Notebook: nanobody substitutions against the bS6 beta-sheet face

The target was small ribosomal subunit protein bS6 from Chloroflexota, and the binder was a nanobody (VHH). Nothing here was tested at the bench: the structures were computed, and each effect was called from a structure prediction model's own score for the interface.

Target bS6: MRDYELMLILHPDVDSERMTVVLDRIRRVISNSGGDIIEEENWGKKRLAFKIANQTDANYHIVSISMDPSLSAELENSLNLLDDVIRHMLVRQEEVAV
Starting nanobody: QVQLQESGGGLVQPGGSLRLSCAASGRTDGPYSMGWFRQAPGKGREFVASIVTGVGLTDYTDSVKGRFTISRDNAKNTMYLQMNNLKPEDTATYYCARSNRLALTITVSQVDHWGQGTQVTVSS

A model of the two together, with the target as the first chain:
Amino acid sequence: MRDYELMLILHPDVDSERMTVVLDRIRRVISNSGGDIIEEENWGKKRLAFKIANQTDANYHIVSISMDPSLSAELENSLNLLDDVIRHMLVRQEEVAV
Amino acid sequence: QVQLQESGGGLVQPGGSLRLSCAASGRTDGPYSMGWFRQAPGKGREFVASIVTGVGLTDYTDSVKGRFTISRDNAKNTMYLQMNNLKPEDTATYYCARSNRLALTITVSQVDHWGQGTQVTVSS
């Protein structure tokens, strides 16, 4: 298990129900090896530096996850198939000293 | 090991301008959050401004909105704080900060690396 931060850059019209669909897909992928979502933070709607999917704004949602590193490709592929996810960035965190 | 070095502080009259610089060295891969904090004598460190690398999102504390601008030169691995229309209440030691976690408004507990500070004094 390793810690990751996942930045979700979402369609600006995403509401709480559509967000739940995205988060449930994440949980389904990572839970197979005992992974889970640790925290979430929504940064709200922000102006994009350039248009993505013909949008000038996006909703930014940050998810802290624990997952087996072997699932990272499957997670990213699953997110690429979700229309509400315009872009994502998956960042592996360094281990925290005990 | 990440190292942060601030520069550009000094004495300035009210209404004046200064630009602070923060040169960073060490690991620069992946997105992370950087920002500026300030500390007046006898007070805690206060969030001033932040920038999320990779995506360029910024945030500011309310008291500096419209007067301060944070920016980053990726080629030089240097962050800047342009401070305009400076007021006596802006007097403080300014600290460059980095969080290895993604945070838009950075809290003190989220900071993994601090610079040594540069003094800004706004006085007649």
């Amino acid at each position: 298990m390793r810690d990751y931060e996942l930045m979700l850059i979402l369609h600006p019209d995403v509401d709480s129900e559509r967000m739940t669909v995205v988060l449930d897909r994440i949980r389904r992928v990572i839970s197979n090896s005992g992974g889970d979502i640790i925290e979430e933070e929504n940064w709200g709607k922000k102006r994009l530096a350039f248009k993505i999917a013909n949008q000038t704004d996006a909703n930014y949602h940050i998810v802290s996850i624990s997952m087996d590193p072997s699932l990272s490709a499957e997670l990213e592929n699953s997110l690429n198939l979700l229309d509400d996810v315009i872009r994502h960035m998956l960042v592996r965190q360094e281990e925290v000293a005990v | 090991q990440v190292q942060l070095q601030e520069s550009g502080g000094g004495l300035v009259q009210p209404g004046g301008s200064l630009r602070l610089s923060c040169a960073a060295s060490g690991r620069t891969d992946g997105p992370y959050s950087m920002g500026w904090f300030r500390q007046a004598p006898g007070k805690g460190r206060e969030f001033v401004a932040s920038i999320v690398t990779g995506v360029g999102l910024t945030d500011y504390t309310d008291s500096v909105k419209g007067r301060f601008t944070i920016s980053r030169d990726n080629a030089k691995n240097t962050m800047y704080l342009q401070m305009n229309n400076l007021k006596p209440e802006d007097t403080a030691t300014y600290y460059c900060a980095r969080s290895n976690r993604l945070a838009l408004t950075i809290t003190v507990s989220q900071v993994d690396h601090w610079g040594q500070g540069t003094q800004v004094t706004v006085s007649s």

The site lay mostly on target strands, where greasy and aromatic residues (M7, I9, W43, Y60, I62, M89, V91) sat among acidic ones (E5, E39, E41), with K46 and S64 nearby and Q93 and E94 on a loop. In the starting model, binder CDR1 placed P31 on M89 and V91. CDR2 set V52 against W43, V55 against M7, and L57 against W43, K46 and Y60. In CDR3, R101 paired with E5 and E39 and hydrogen-bonded to S64, L102 lay on E5, M7 and W43 with a backbone hydrogen bond to E5, and L104 covered W43. Each round altered the reference, meaning the best design so far, which at first was the starting nanobody.

1. Round 1 made the substitutions V52A/R101P. V52 in CDR2 had rested on W43; R101 in CDR3 had held E5 and E39 by charge and S64 by a hydrogen bond. The V52A/R101P variant binds the target far worse, probably. The model gave no placement it trusted, so the new contacts are unknown. Alanine offers less surface than valine and proline stiffens the backbone, so either may have contributed. The reference was kept.

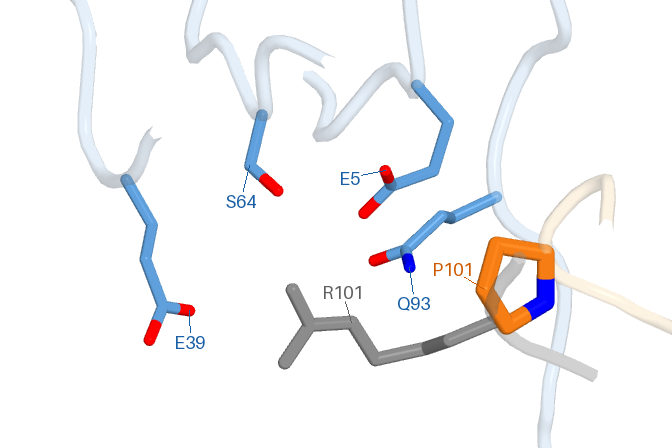
Close-up of R101P near target residues E5, E39, S64 and Q93, with the old side chain gray, the new one orange and the target's residues blue. These views use one predicted model apiece and draw its polar contacts as dashes; the discussion ignores those that don't recur across predictions.

2. Round 2 paired Y32F in CDR1 with V52T in CDR2. Y32 had no lasting contact with the target, while V52 covered W43. Introduce Y32F/V52T and what you get is a predicted decline in binding. No reliable pose came back. Threonine is more polar than valine, which may suit W43 less well, but the pair was not separated. The reference stayed.

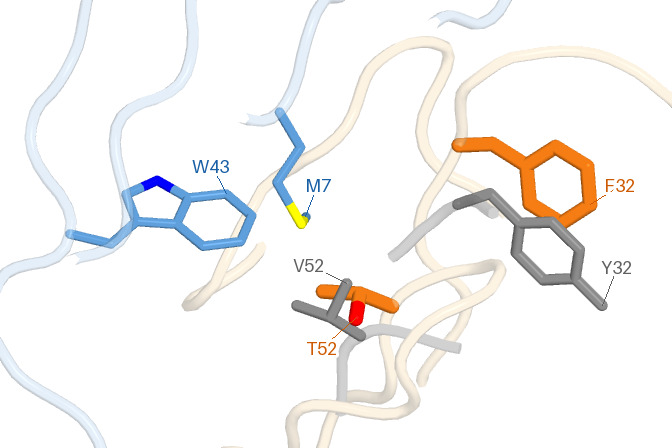
Close-up of V52T and Y32F, with target residues M7 and W43.

3. Round 3 combined two CDR3 substitutions, R101H/L104V. R101 made the charge pairs with E5 and E39 and the bond to S64; L104 lay on W43. The binding call for R101H/L104V was far weaker than the reference, as modelled. With the placement uncertain, no new contacts could be read. Valine is smaller than leucine and may have covered W43 less fully, though the histidine could equally have mattered. The reference did not change.

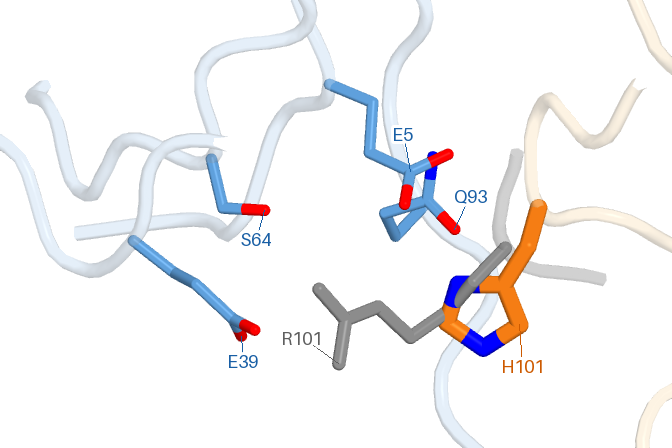
Close-up of R101H, with target residues E5, E39, S64 and Q93.

4. Round 4 tested L57W alone. L57, in CDR2, had nestled against W43, K46 and Y60. By the model's reckoning, the L57W variant was a far weaker binder than the reference. The interface was not predicted with confidence. Tryptophan is much bulkier than leucine, so crowding is a plausible cause. L57 was retained.

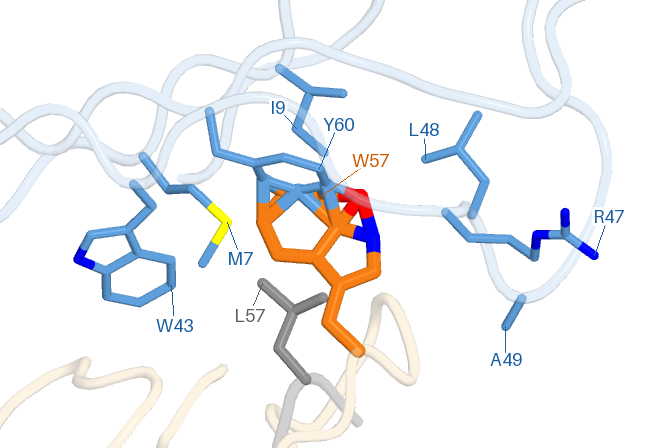
Close-up of L57W, with target residues M7, I9, W43, R47, L48, A49 and Y60.

5. Round 5 joined L57Y to L102K. L57 touched W43, K46 and Y60; L102, in CDR3, lay on E5, M7 and W43 and gave a backbone hydrogen bond to E5. With L57Y/L102K on the binder, predicted affinity was greatly decreased relative to the reference. The model could not settle the complex. Lysine would put a charge where leucine had met M7 and W43, a likely mismatch, but tyrosine's share is unknown. The reference carried on.

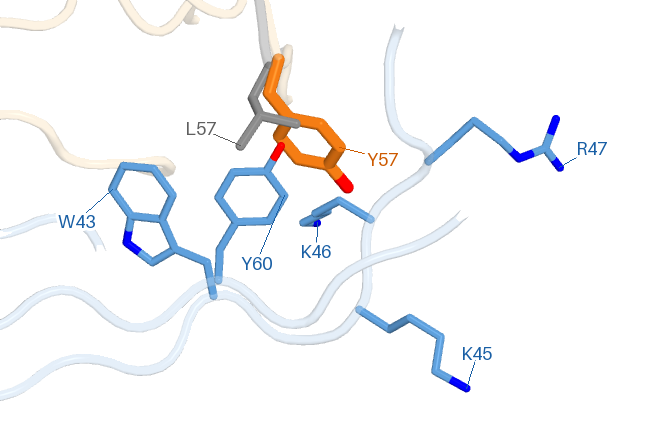
Close-up of L57Y, the variant laid onto the earlier design's pose, with target residues W43, K45, K46, R47 and Y60.

6. Round 6 tried L102N by itself, at the same CDR3 residue that touched E5, M7 and W43. The L102N variant binds the target worse, probably. N102 kept the backbone hydrogen bond to E5, added another hydrogen bond to E5 and still met M7, but it lost W43, and neighboring R101 lost its charge pair with E5. A small polar side chain probably suited this greasy spot less than leucine. L102 was kept.

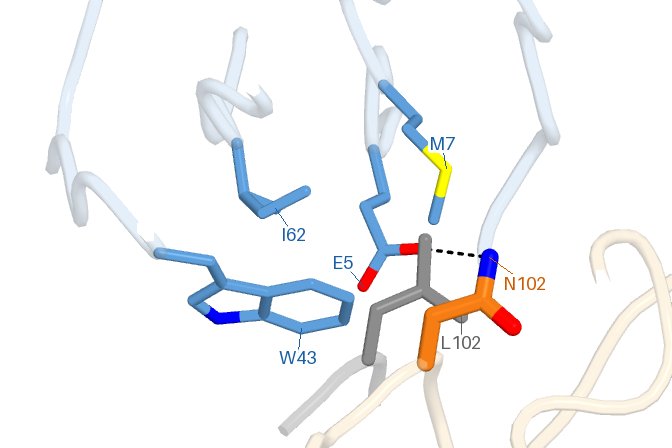
Close-up of L102N, with target residues E5, M7, W43 and I62.

7. Round 7 made R27H in CDR1 and L104P in CDR3. R27 had only grazed E94, and L104 lay on W43. Introduce R27H/L104P and what you get is a decline in binding, by prediction. The binder moved on the target. H27 had no lasting contact, while P104 reached W43, K46 and Y60. V55 and L57 gained I9, and G56 gained a backbone-to-backbone hydrogen bond with A49. Against that, V52 and L57 both left W43, and R101 lost its pairing with E39. Those losses may have outweighed the gains; the two substitutions cannot be told apart. The reference stood.

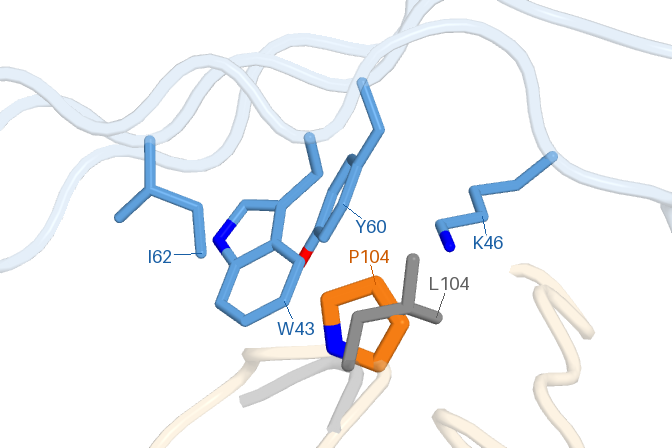
Close-up of L104P, the old binder laid onto the new pose, with target residues W43, K46, Y60 and I62.

8. Round 8 returned to CDR2 with L57R, replacing the leucine that sat on W43, K46 and Y60. The binding call for L57R was a large predicted weakening relative to the reference. No dependable pose emerged. Arginine is longer than leucine and carries the same charge as K46, so both size and repulsion may have counted against it. L57 remained.

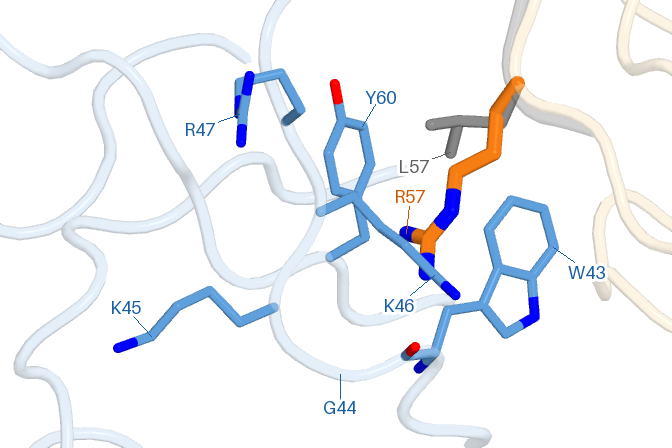
Close-up of L57R, the variant laid onto the earlier design's pose, with target residues W43, G44, K45, K46, R47 and Y60.

9. Round 9 made two CDR3 substitutions, A103K/V108L. A103 had brushed W43 lightly, and V108 had no steady contact. By the model's reckoning, the A103K/V108L variant was a stronger binder than the reference. K103 formed salt bridges with E39 and E41, while L108 still touched nothing steadily. Opposite charges offer a likely reason, though V108L was never tested alone. This design became the new reference.

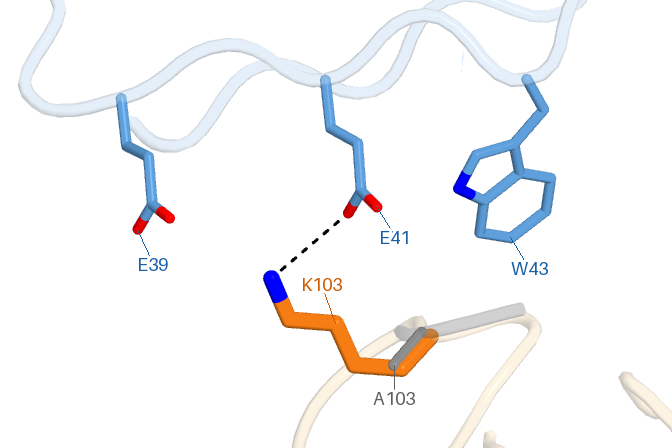
Close-up of A103K, with target residues E39, E41 and W43.

10. Round 10 added M34E in CDR1 and L102Y in CDR3. M34 made no steady contact; L102 met E5, M7 and W43 and held E5 through its backbone. With M34E/L102Y on the binder, predicted affinity was increased relative to the reference. Y102 kept all those contacts and added I62, whereas E34 touched nothing steadily. P31 exchanged M89 for E5 and Q93, and V55 let go of Y60 and M89. The larger aromatic ring probably covered more of the greasy surface, but any effect of E34 remains unseparated. Both substitutions were carried forward.

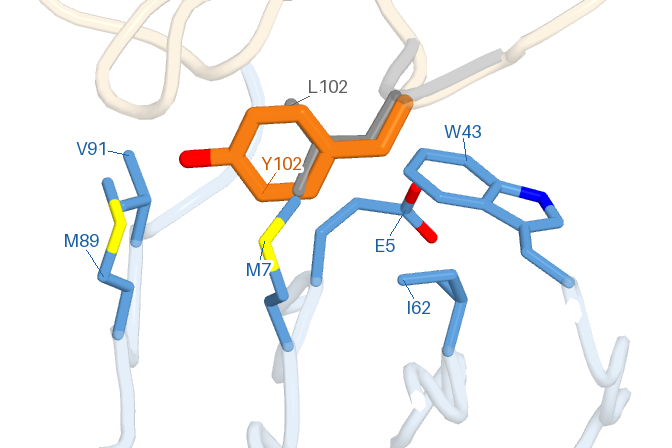
Close-up of L102Y, with target residues E5, M7, W43, I62, M89 and V91.

11. Round 11 tested Y32L alone, at a CDR1 residue without lasting target contact. The Y32L variant binds the target better, probably. L32 settled on E5 and V91, and V55 regained Y60, while P31 gave up E5, V91 and Q93. A greasy leucine against V91 is a sensible explanation. Y32L joined the reference.

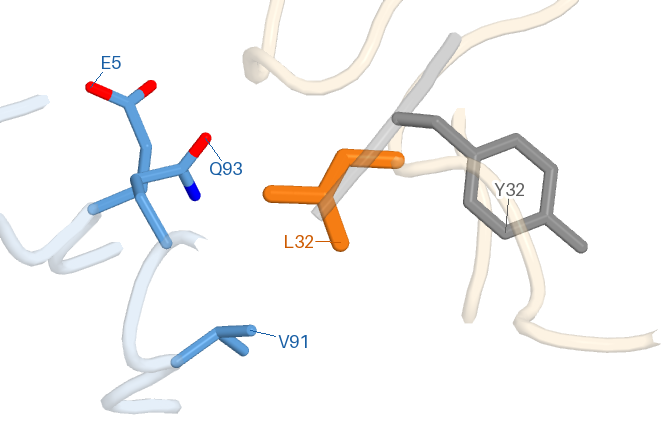
Close-up of Y32L, with target residues E5, V91 and Q93.

12. Round 12 combined L57Y with Y102L. L57 lay on W43, K46 and Y60; Y102 covered E5, M7, W43 and I62 and kept its backbone bond to E5. Introduce L57Y/Y102L and what you get is a steep predicted decline in binding. The model offered no trustworthy arrangement. Tyrosine is larger than leucine at 57, and leucine gives up the aromatic ring at 102; either change may have hurt. The reference was unchanged.

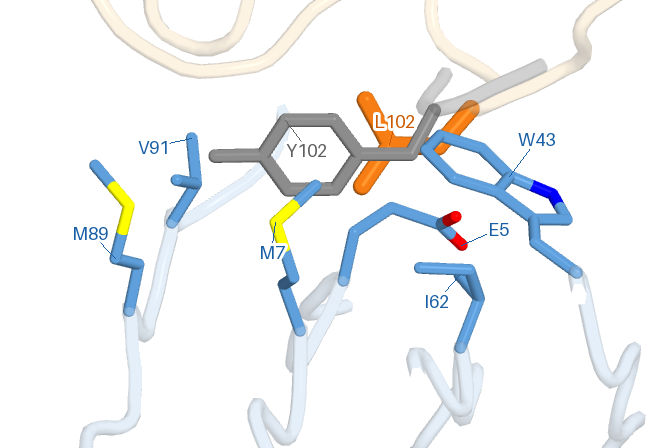
Close-up of Y102L, with target residues E5, M7, W43, I62, M89 and V91.

13. Round 13 tested S109G, late in CDR3, where the serine had no steady contact. The binding call for S109G was unchanged relative to the reference, as modelled. Glycine made no steady contact either, which fits a position away from the target. The substitution was not adopted.

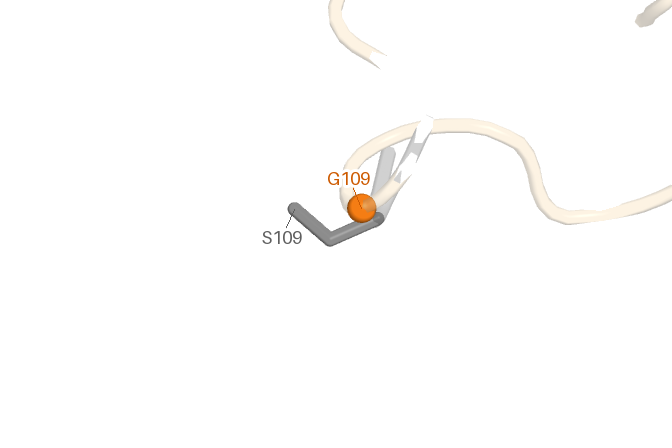
Close-up of S109G, where no target residue is close enough to be drawn.

14. Round 14 made R27V/R101L. R27 now held a salt bridge to E94; R101 rested on E5, paired with E5 and E39, and hydrogen-bonded to S64. By the model's reckoning, the R27V/R101L variant was as good a binder as the reference. V27 touched nothing steadily, and L101 kept only its packing against E5. The contacts do not explain how so many polar links could go without a predicted cost. The reference kept both arginines.

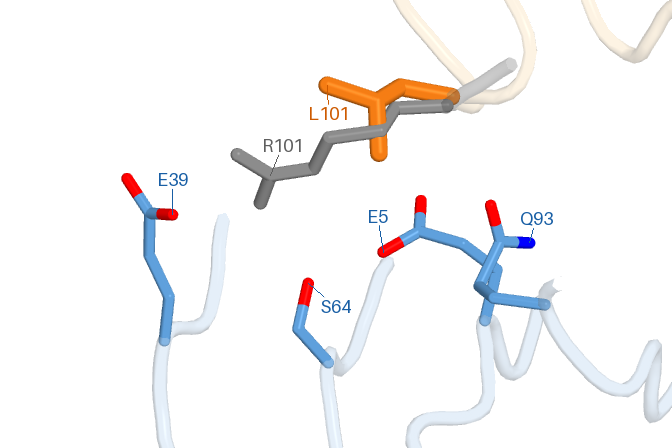
Close-up of R101L, with target residues E5, E39, S64 and Q93.

15. Round 15 reverted two neighbors in CDR3, Y102L/K103A. Y102 touched E5, M7, W43 and I62; K103 bridged E39 and E41. With Y102L/K103A on the binder, predicted affinity was greatly decreased relative to the reference. L102 kept the same listed partners, including the backbone bond to E5, but A103 merely skimmed W43, and V55 lost Y60. Losing the lysine's charge pairs is a likely part of the cause, though the two reversions came together. The reference was retained.

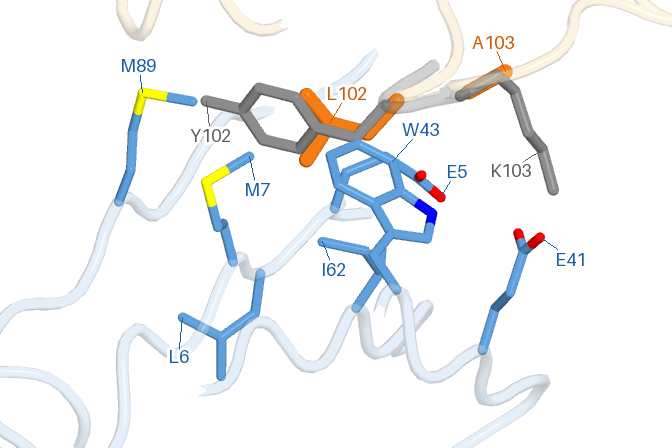
Close-up of Y102L and K103A, with target residues E5, L6, M7, E41, W43, I62 and M89.

16. Round 16 tested L32F alone, replacing the CDR1 leucine that lay on E5 and V91. The L32F variant binds the target worse, probably. F32 found no steady contact. P31 took up E5, V91 and Q93, and D29 moved out of its unfavorable closeness to E94, yet neither change rescued the score. Phenylalanine is greasy too, so its larger, flat ring may simply have fitted less well. L32 stayed.

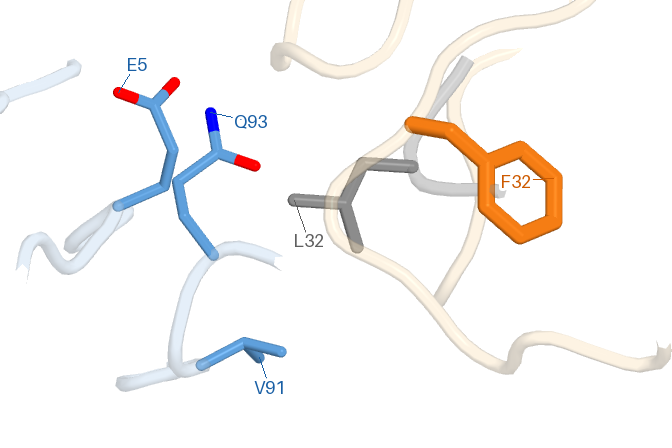
Close-up of L32F, with target residues E5, V91 and Q93.

The best design overall was therefore the round 11 reference, carrying Y32L, M34E, L102Y, A103K and V108L. It was predicted to bind far better than the starting nanobody, with a confidently modelled interface.

Final nanobody: QVQLQESGGGLVQPGGSLRLSCAASGRTDGPLSEGWFRQAPGKGREFVASIVTGVGLTDYTDSVKGRFTISRDNAKNTMYLQMNNLKPEDTATYYCARSNRYKLTITLSQVDHWGQGTQVTVSS

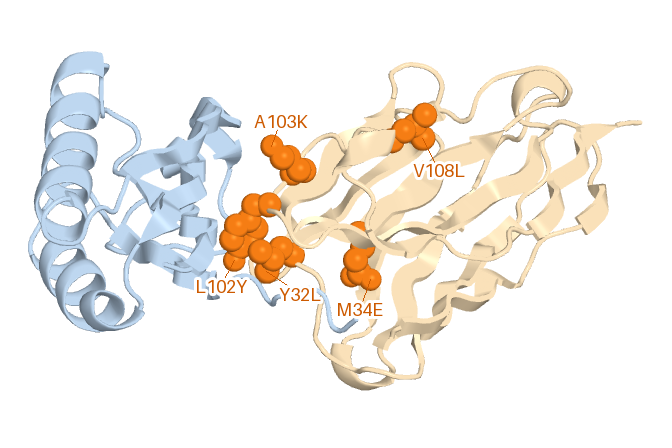
The whole final complex, with the target pale blue, the binder pale orange and the side chains that differ from the start shown as orange spheres.

What this target wants, as far as the predictions go, is a greasy core with positive charge beside it. At 57 they favor leucine against W43, K46 and Y60: tryptophan and arginine each failed alone by a wide margin, and tyrosine fell in both pairs that held it. At 102 they favor a large greasy or aromatic side chain over E5, M7, W43 and I62. Asparagine alone was weaker, and tyrosine appeared in the better design, though always alongside another change. At 32, leucine against V91 and E5 has the clearest support, since it gained alone and phenylalanine lost alone.

At 103, lysine facing E39 and E41 is favored, with some doubt because its partners changed too. Valine at 52 and leucine at 104, both on W43, look worth keeping, but their replacements were tested only in pairs. Position 101 is less settled: arginine makes good charge pairs, leucine was tolerated alongside R27V, and the pairs containing proline or histidine did badly. The predictions advise against bulk or added positive charge at 57, small polar groups at 102, and spending changes on positions such as 109 that never reach the target.